Tuning a minibinder against a plasmid stabilization protein

The target is a plasmid stabilization protein from Caulobacterales.

Target sequence: MSWKLRLSHEADADLRRITKWLSQPGSGEEARKKLDALKDGIKGVKRDPLRHPIFEPTGGRKCSTRGGYEIHYDVYGDPPGSTTSGRIEVAFLKAPFQDYSTFLG

Starting binder: GLEKMARETLKENGGKGLVADLRRARKRGLTPQDIKILKIVPKILISIHLDLSPEEVEALADMAVKVTFELADAADAAEQ

Predicted starting complex, target first:
């Protein structure tokens, strides 16, 4: 399979915010595991973007990771409709304490 | 080389946000926490986009931090 992944501008900002939160002074091993799992989750989405369920409110897909963090992304087959190649756009990253209304328009 | 890879990684993958964050942090005074965070995000971005050994990720992340400072300097100079 040949997928190219990128983060949207919103997802880039989400990643920086989540990284800052999980890297605060006094954060423990659990925070590090959450951040590592988020990173590994994004790598897993790049490898197999169709394995994760459709998230109906957006029509995209959702991958859940350690501690309730979520990767929301869209898959664009190339040629259109391809299930083995194309591009992936990470639309946003959600922390467990955030309301979906932050991301849904 | 390593510098070219770092520049391309940042250009393609949110480096503008990192540069903007660094510029703001420098204006208020960099803290030890700001410096700690500065490398973590590039390490994650490199790990997501490239299949590298842990050692290679560290080296490229160090270069990405250096490039982020250079880009922040250039942006400050351009604003003058």

The structures and binding effects below, however believable, are computed rather than measured.

1. What does N13L/V41I do to the starting binder? Loop residue N13 grazes target D12, while V41, in helix 3, rests against target R16 and T19. Result: predicted affinity is lower. I41 keeps the same partners and L13 brushes target L7, but binder L18 loses its packing on target R16. The larger isoleucine may shift the fit, though either mutation could be responsible. The starting design remains the parent, the best design so far.

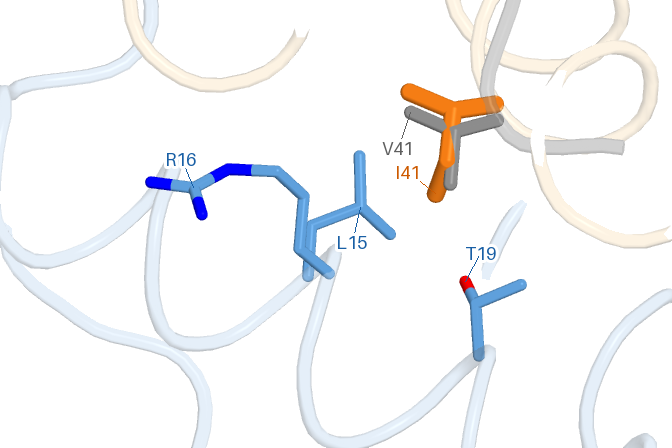
V41I beside target L15, R16 and T19, with the old side chain gray, the new one orange and target residues blue. The close-ups each come from a single predicted structure, whose polar contacts are dashed; a bond that most other predictions lack is treated as absent in the text.

2. How does the binder respond to I37T/T68L? I37 lies against target K20, and T68, in helix 4, has no lasting target contact. Result: predicted affinity is higher, and both mutations enter the parent. T37 only skims target S23, and L68 stays off the interface. A small polar residue may suit this polar patch, or leucine may stabilize helix 4; the contacts do not settle it.

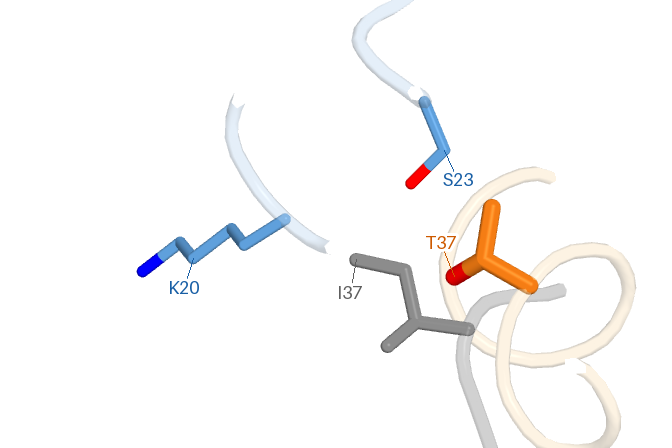
I37T with target K20 and S23.

3. What happens when E12L/D21A removes two acidic side chains? Binder E12 lightly touches target R6, and D21, in helix 2, forms a salt bridge with target R16. Result: predicted affinity is much lower, and no reliable bound arrangement emerges. Alanine cannot make the salt bridge, a plausible cause, although E12L may contribute. The parent stands.

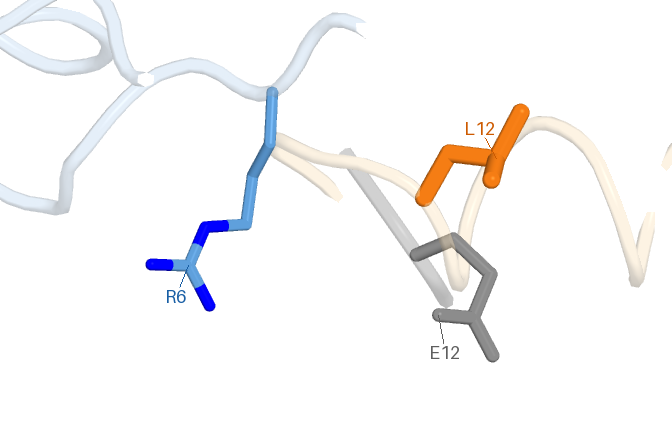
E12L next to target R6.

4. What comes of Q33K/L45F, both in helix 3? Q33 hydrogen-bonds to the backbone of target S23 and leans on P25, while binder L45 grazes target L7 and L15. Result: a large drop in predicted affinity, so neither is kept. The placement of the binder is too uncertain to read contacts from. Phenylalanine may be too bulky here, or lysine a poor substitute for the glutamine amide.

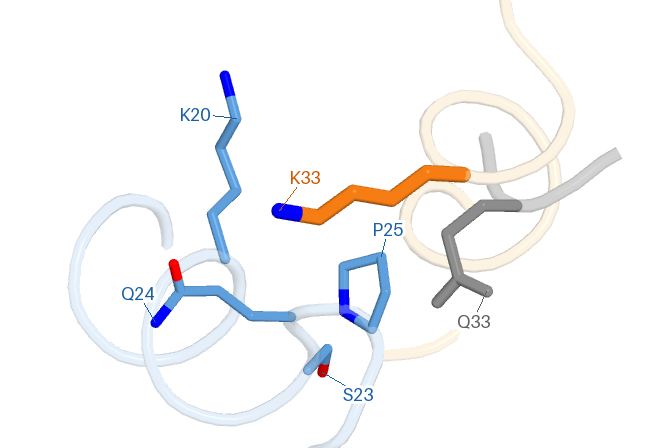
Q33K among target K20, S23, Q24 and P25.

5. How do the subtler changes D21N/L45I fare? Binder D21 pairs with target R16, and L45 sits at the edge of target L7 and L15. Result: predicted affinity is far lower, again without a trustworthy complex, and the pair is discarded. Asparagine keeps aspartate's shape but lacks its charge, which suggests the charge matters. Isoleucine branches closer to the backbone than leucine and could also disturb the fit.

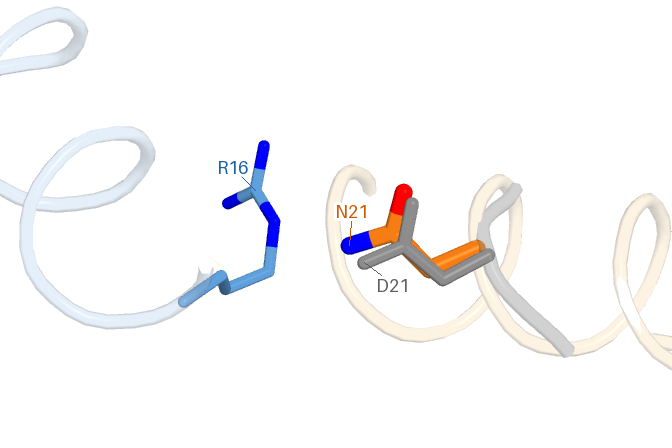
D21N near target R16, with the variant overlaid on the parent's pose.

6. What is the effect of T9F/I40L? T9, in helix 1, makes no consistent target contact, and I40, in helix 3, packs against target T19. Result: predicted affinity is higher, making this the new parent. L40 still meets T19, F9 stays clear of the target, and binder H49 gains a backbone hydrogen bond with target K46. Both new residues favor helices more than those they replace, which may steady the binder.

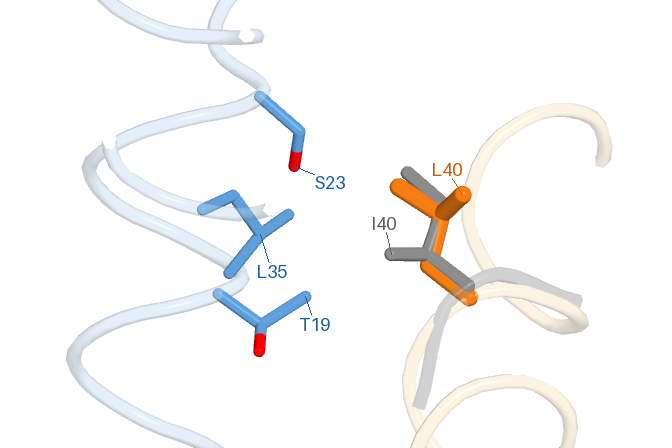
I40L alongside target T19, S23 and L35.

7. What if L40E/L45E puts negative charges on helix 3? Binder L40 rests on target T19, and L45 on target L15. Result: predicted affinity is much lower, leaving the parent in place. E40 barely reaches target T19 and S23, while E45 still meets L15 but lies near the like-charged target D12. Binder V41 loses target L15, and the H49 bond to target K46 disappears. Repulsion and the cost of burying charge are likely reasons.

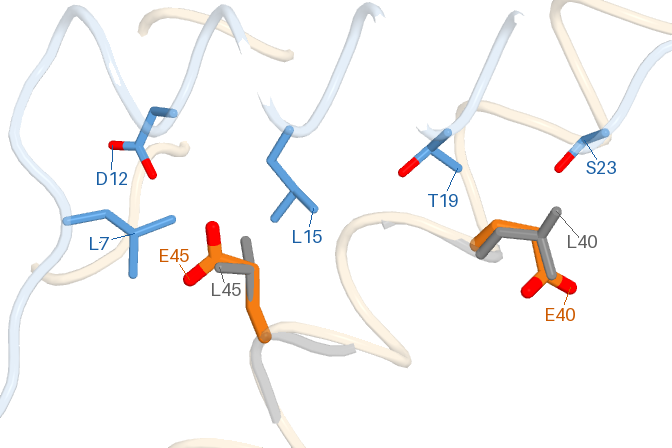
L40E and L45E facing target L7, D12, L15, T19 and S23.

8. Where does V41E/H49Y lead? Binder V41 packs against target L15, R16 and T19. Binder H49 rests on target L5, hydrogen-bonds to its backbone, and has the backbone bond with target K46. Result: lower predicted affinity, and the parent is retained. E41 forms a salt bridge with target R16 but gives up L15 and T19. Y49 lies along target L5, R6 and L7, bonding to the L7 backbone instead. Elsewhere, binder D21 gains a salt bridge with target K20, though binder R24 also nears that positive charge. The new polar contacts apparently do not repay what is lost.

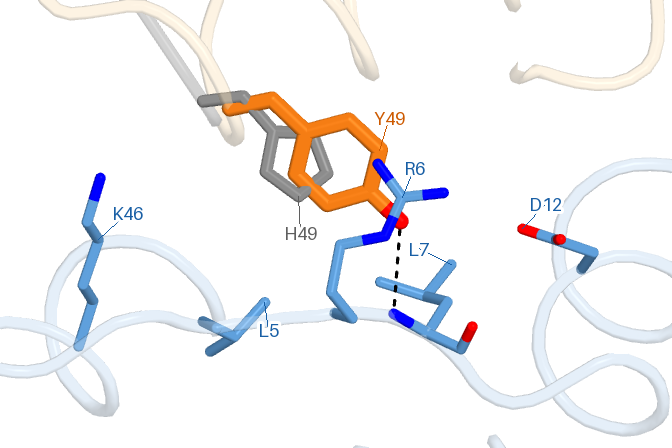
H49Y with target L5, R6, L7, D12 and K46.

9. How does the interface take the aromatic pair I44W/S47Y? Binder I44 nestles against target L15, L35 and K39, and S47 also touches K39. Result: predicted affinity falls sharply, and the parent is unchanged. W44 adds target L38 to its partners and Y47 reaches target K43, but binder V41 loses target L15. The large rings may prop helix 3 away from its snug position.

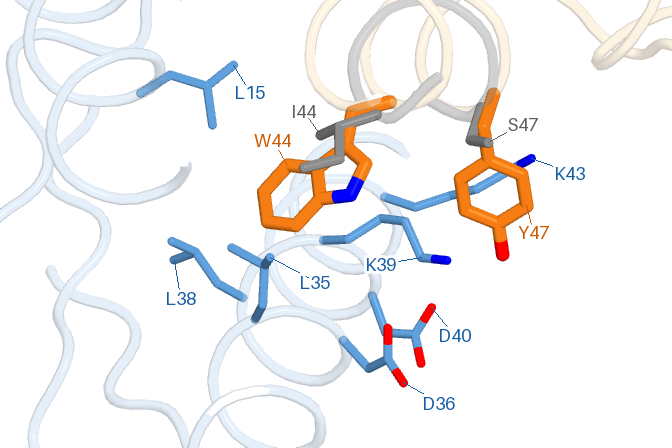
I44W and S47Y amid target L15, L35, D36, L38, K39, D40 and K43.

10. What follows from D21E/S47K? Binder D21 packs on target R16 and forms a salt bridge with it, while S47 lies against target K39. Result: predicted affinity is far lower, with no dependable docking, so both are dropped. Glutamate keeps the charge, but its extra length may spoil the geometry. Alternatively, the new lysine may be repelled by target K39.

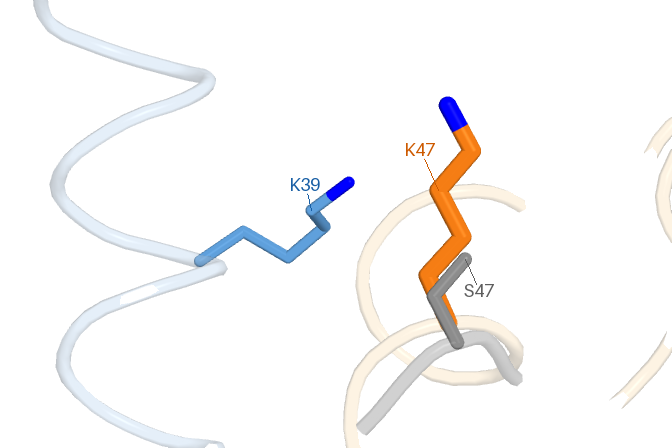
S47K next to target K39.

11. What does L40I/V41T change? Binder L40 contacts target T19, and V41 spans target L15, R16 and T19. Result: predicted affinity is about the same, and the parent carries on. The restored I40 keeps T19, T41 holds only L15, and binder T37 now packs on target S23. Threonine closely matches valine in size and shape, which may explain the tolerance.

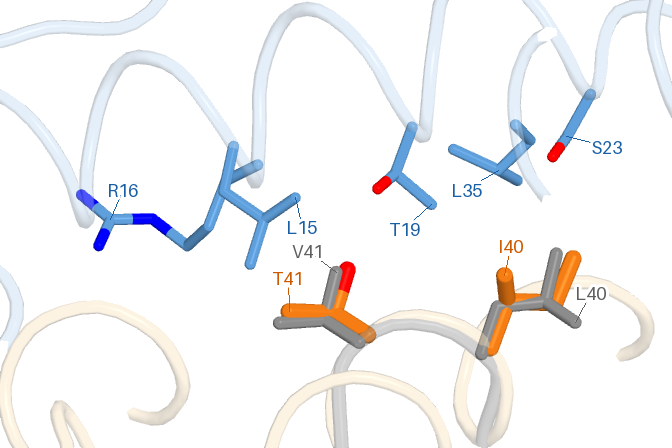
L40I and V41T beside target L15, R16, T19, S23 and L35.

12. What about L18D/H49N? L18, in helix 2, packs against target R16, while binder H49 engages target L5 and K46. Result: much lower predicted affinity, so neither mutation survives. D18 forms a salt bridge with R16, but binder D21 loses its own. N49 hardly touches target L5, and binder V41 and S47 lose their packing on target L15 and K39, respectively. The new salt bridge seems merely to replace the old one while packing erodes.

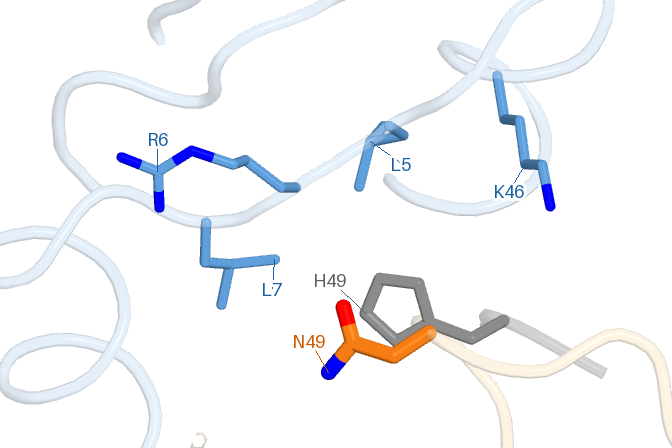
H49N near target L5, R6, L7 and K46.

13. How does Q33R/I48V play out? Binder Q33 bonds to the target S23 backbone and touches P25, while I48 sits against target I42. Result: predicted affinity is lower, and the parent stays. R33 preserves glutamine's contacts and adds target Q24; V48 keeps target I42 and adds K43. These contacts do not explain the decline, though the smaller valine may fill the space less well.

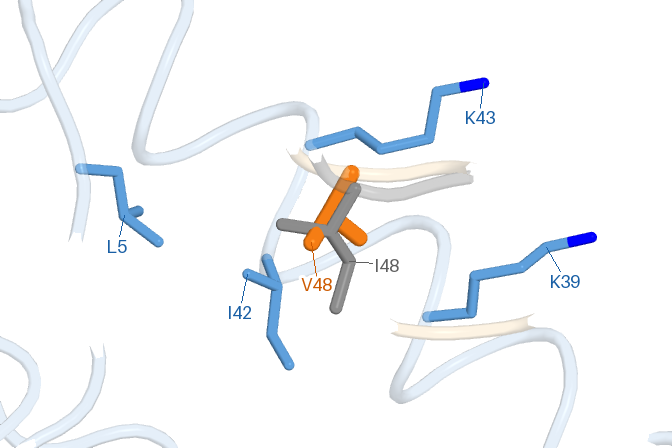
I48V with target L5, K39, I42 and K43.

14. What happens with L40Y/L45W? The binder's leucines rest on target T19 and L15, respectively. Result: predicted affinity is far lower, and the pair is set aside. Y40 extends to target S23 and L35, and W45 to target D12. As in round 7, binder V41 loses target L15 and H49 loses its bond with target K46. Bulky rings may displace the helix even as they touch more of the target.

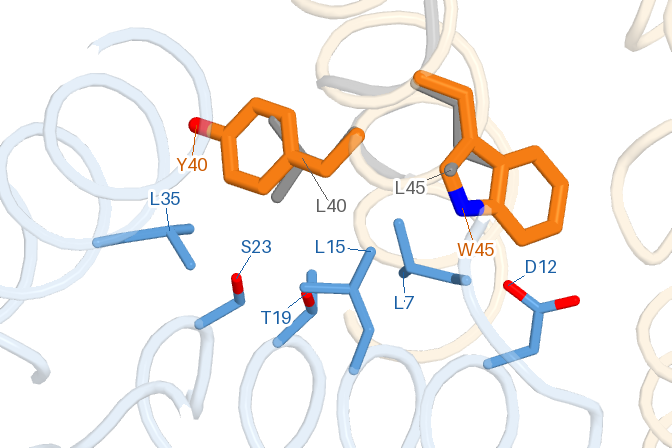
L40Y and L45W opposite target L7, D12, L15, T19, S23 and L35.

15. What is the effect of V41P/H49E? Binder V41 sits on target L15, R16 and T19, and H49 contacts target L5 and K46. Result: a steep fall in predicted affinity, with no credible bound structure, so the parent holds. Proline may distort helix 3, especially directly before binder P42, and glutamate cannot reproduce histidine's ring packing.

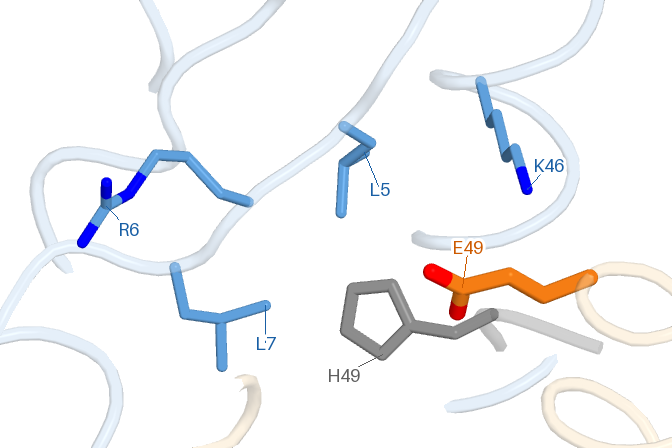
H49E near target L5, R6, L7 and K46, with the variant overlaid on the parent's pose.

16. What does P32E/P42A do? Both prolines lie in binder helix 3, and neither keeps up a contact with the target. Result: predicted affinity is higher, and both mutations are adopted. The new residues also stay off the interface, yet binder L40 gains target L35 and I48 gains target L7, while V41 loses target L15. That last loss, also seen in poorer variants, is evidently tolerable. Replacing proline restores a backbone hydrogen-bond donor, which may let the helix settle better.

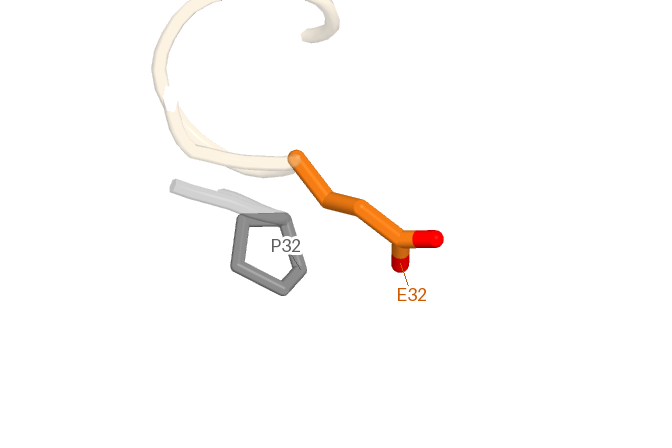
P32E, with no target residue close enough to be drawn.

The best design overall is the one from round 16, carrying T9F/P32E/I37T/I40L/P42A/T68L. Its predicted affinity is far higher than the starting binder's, and its interface is confidently modelled.

Final binder: GLEKMAREFLKENGGKGLVADLRRARKRGLTEQDIKTLKLVAKILISIHLDLSPEEVEALADMAVKVLFELADAADAAEQ

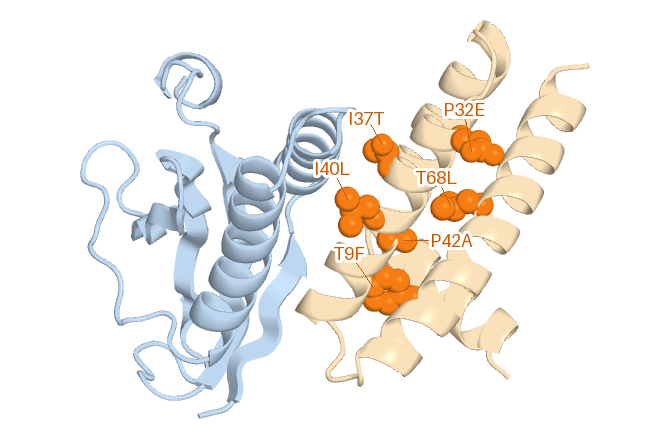
The final complex, with the target pale blue, the binder pale orange and side chains that differ from the start shown as orange spheres.

What does this target want from a binder? Mutations came in pairs, so individual preferences are inferences, but the predictions favor a helix 3 lined with medium-sized aliphatic side chains. Binder L40 packs on target T19 and L35, V41 on target R16 and T19, I44 on target L15, L35 and K39, L45 on target L15, and I48 on target L7, I42 and K43. Isoleucine at 40 with threonine at 41 also appears acceptable.

Around that core, the predictions favor aspartate at binder position 21 to pair with target R16, with L18 packed against the same arginine. They favor Q33 and T37 for hydrogen bonds to target S23, a small serine at 47 beside target K39, and histidine at 49 against target L5. Residues off the interface may matter too, since every pair that raised predicted affinity included a helix-friendly replacement there.

The predictions argue against replacing D21 or L45, against acidic residues at binder positions 40, 41 and 45, against large aromatics at 40, 44, 45 and 47, and against proline at 41. Extra contacts alone are a poor guide: a close fit seems to count for more.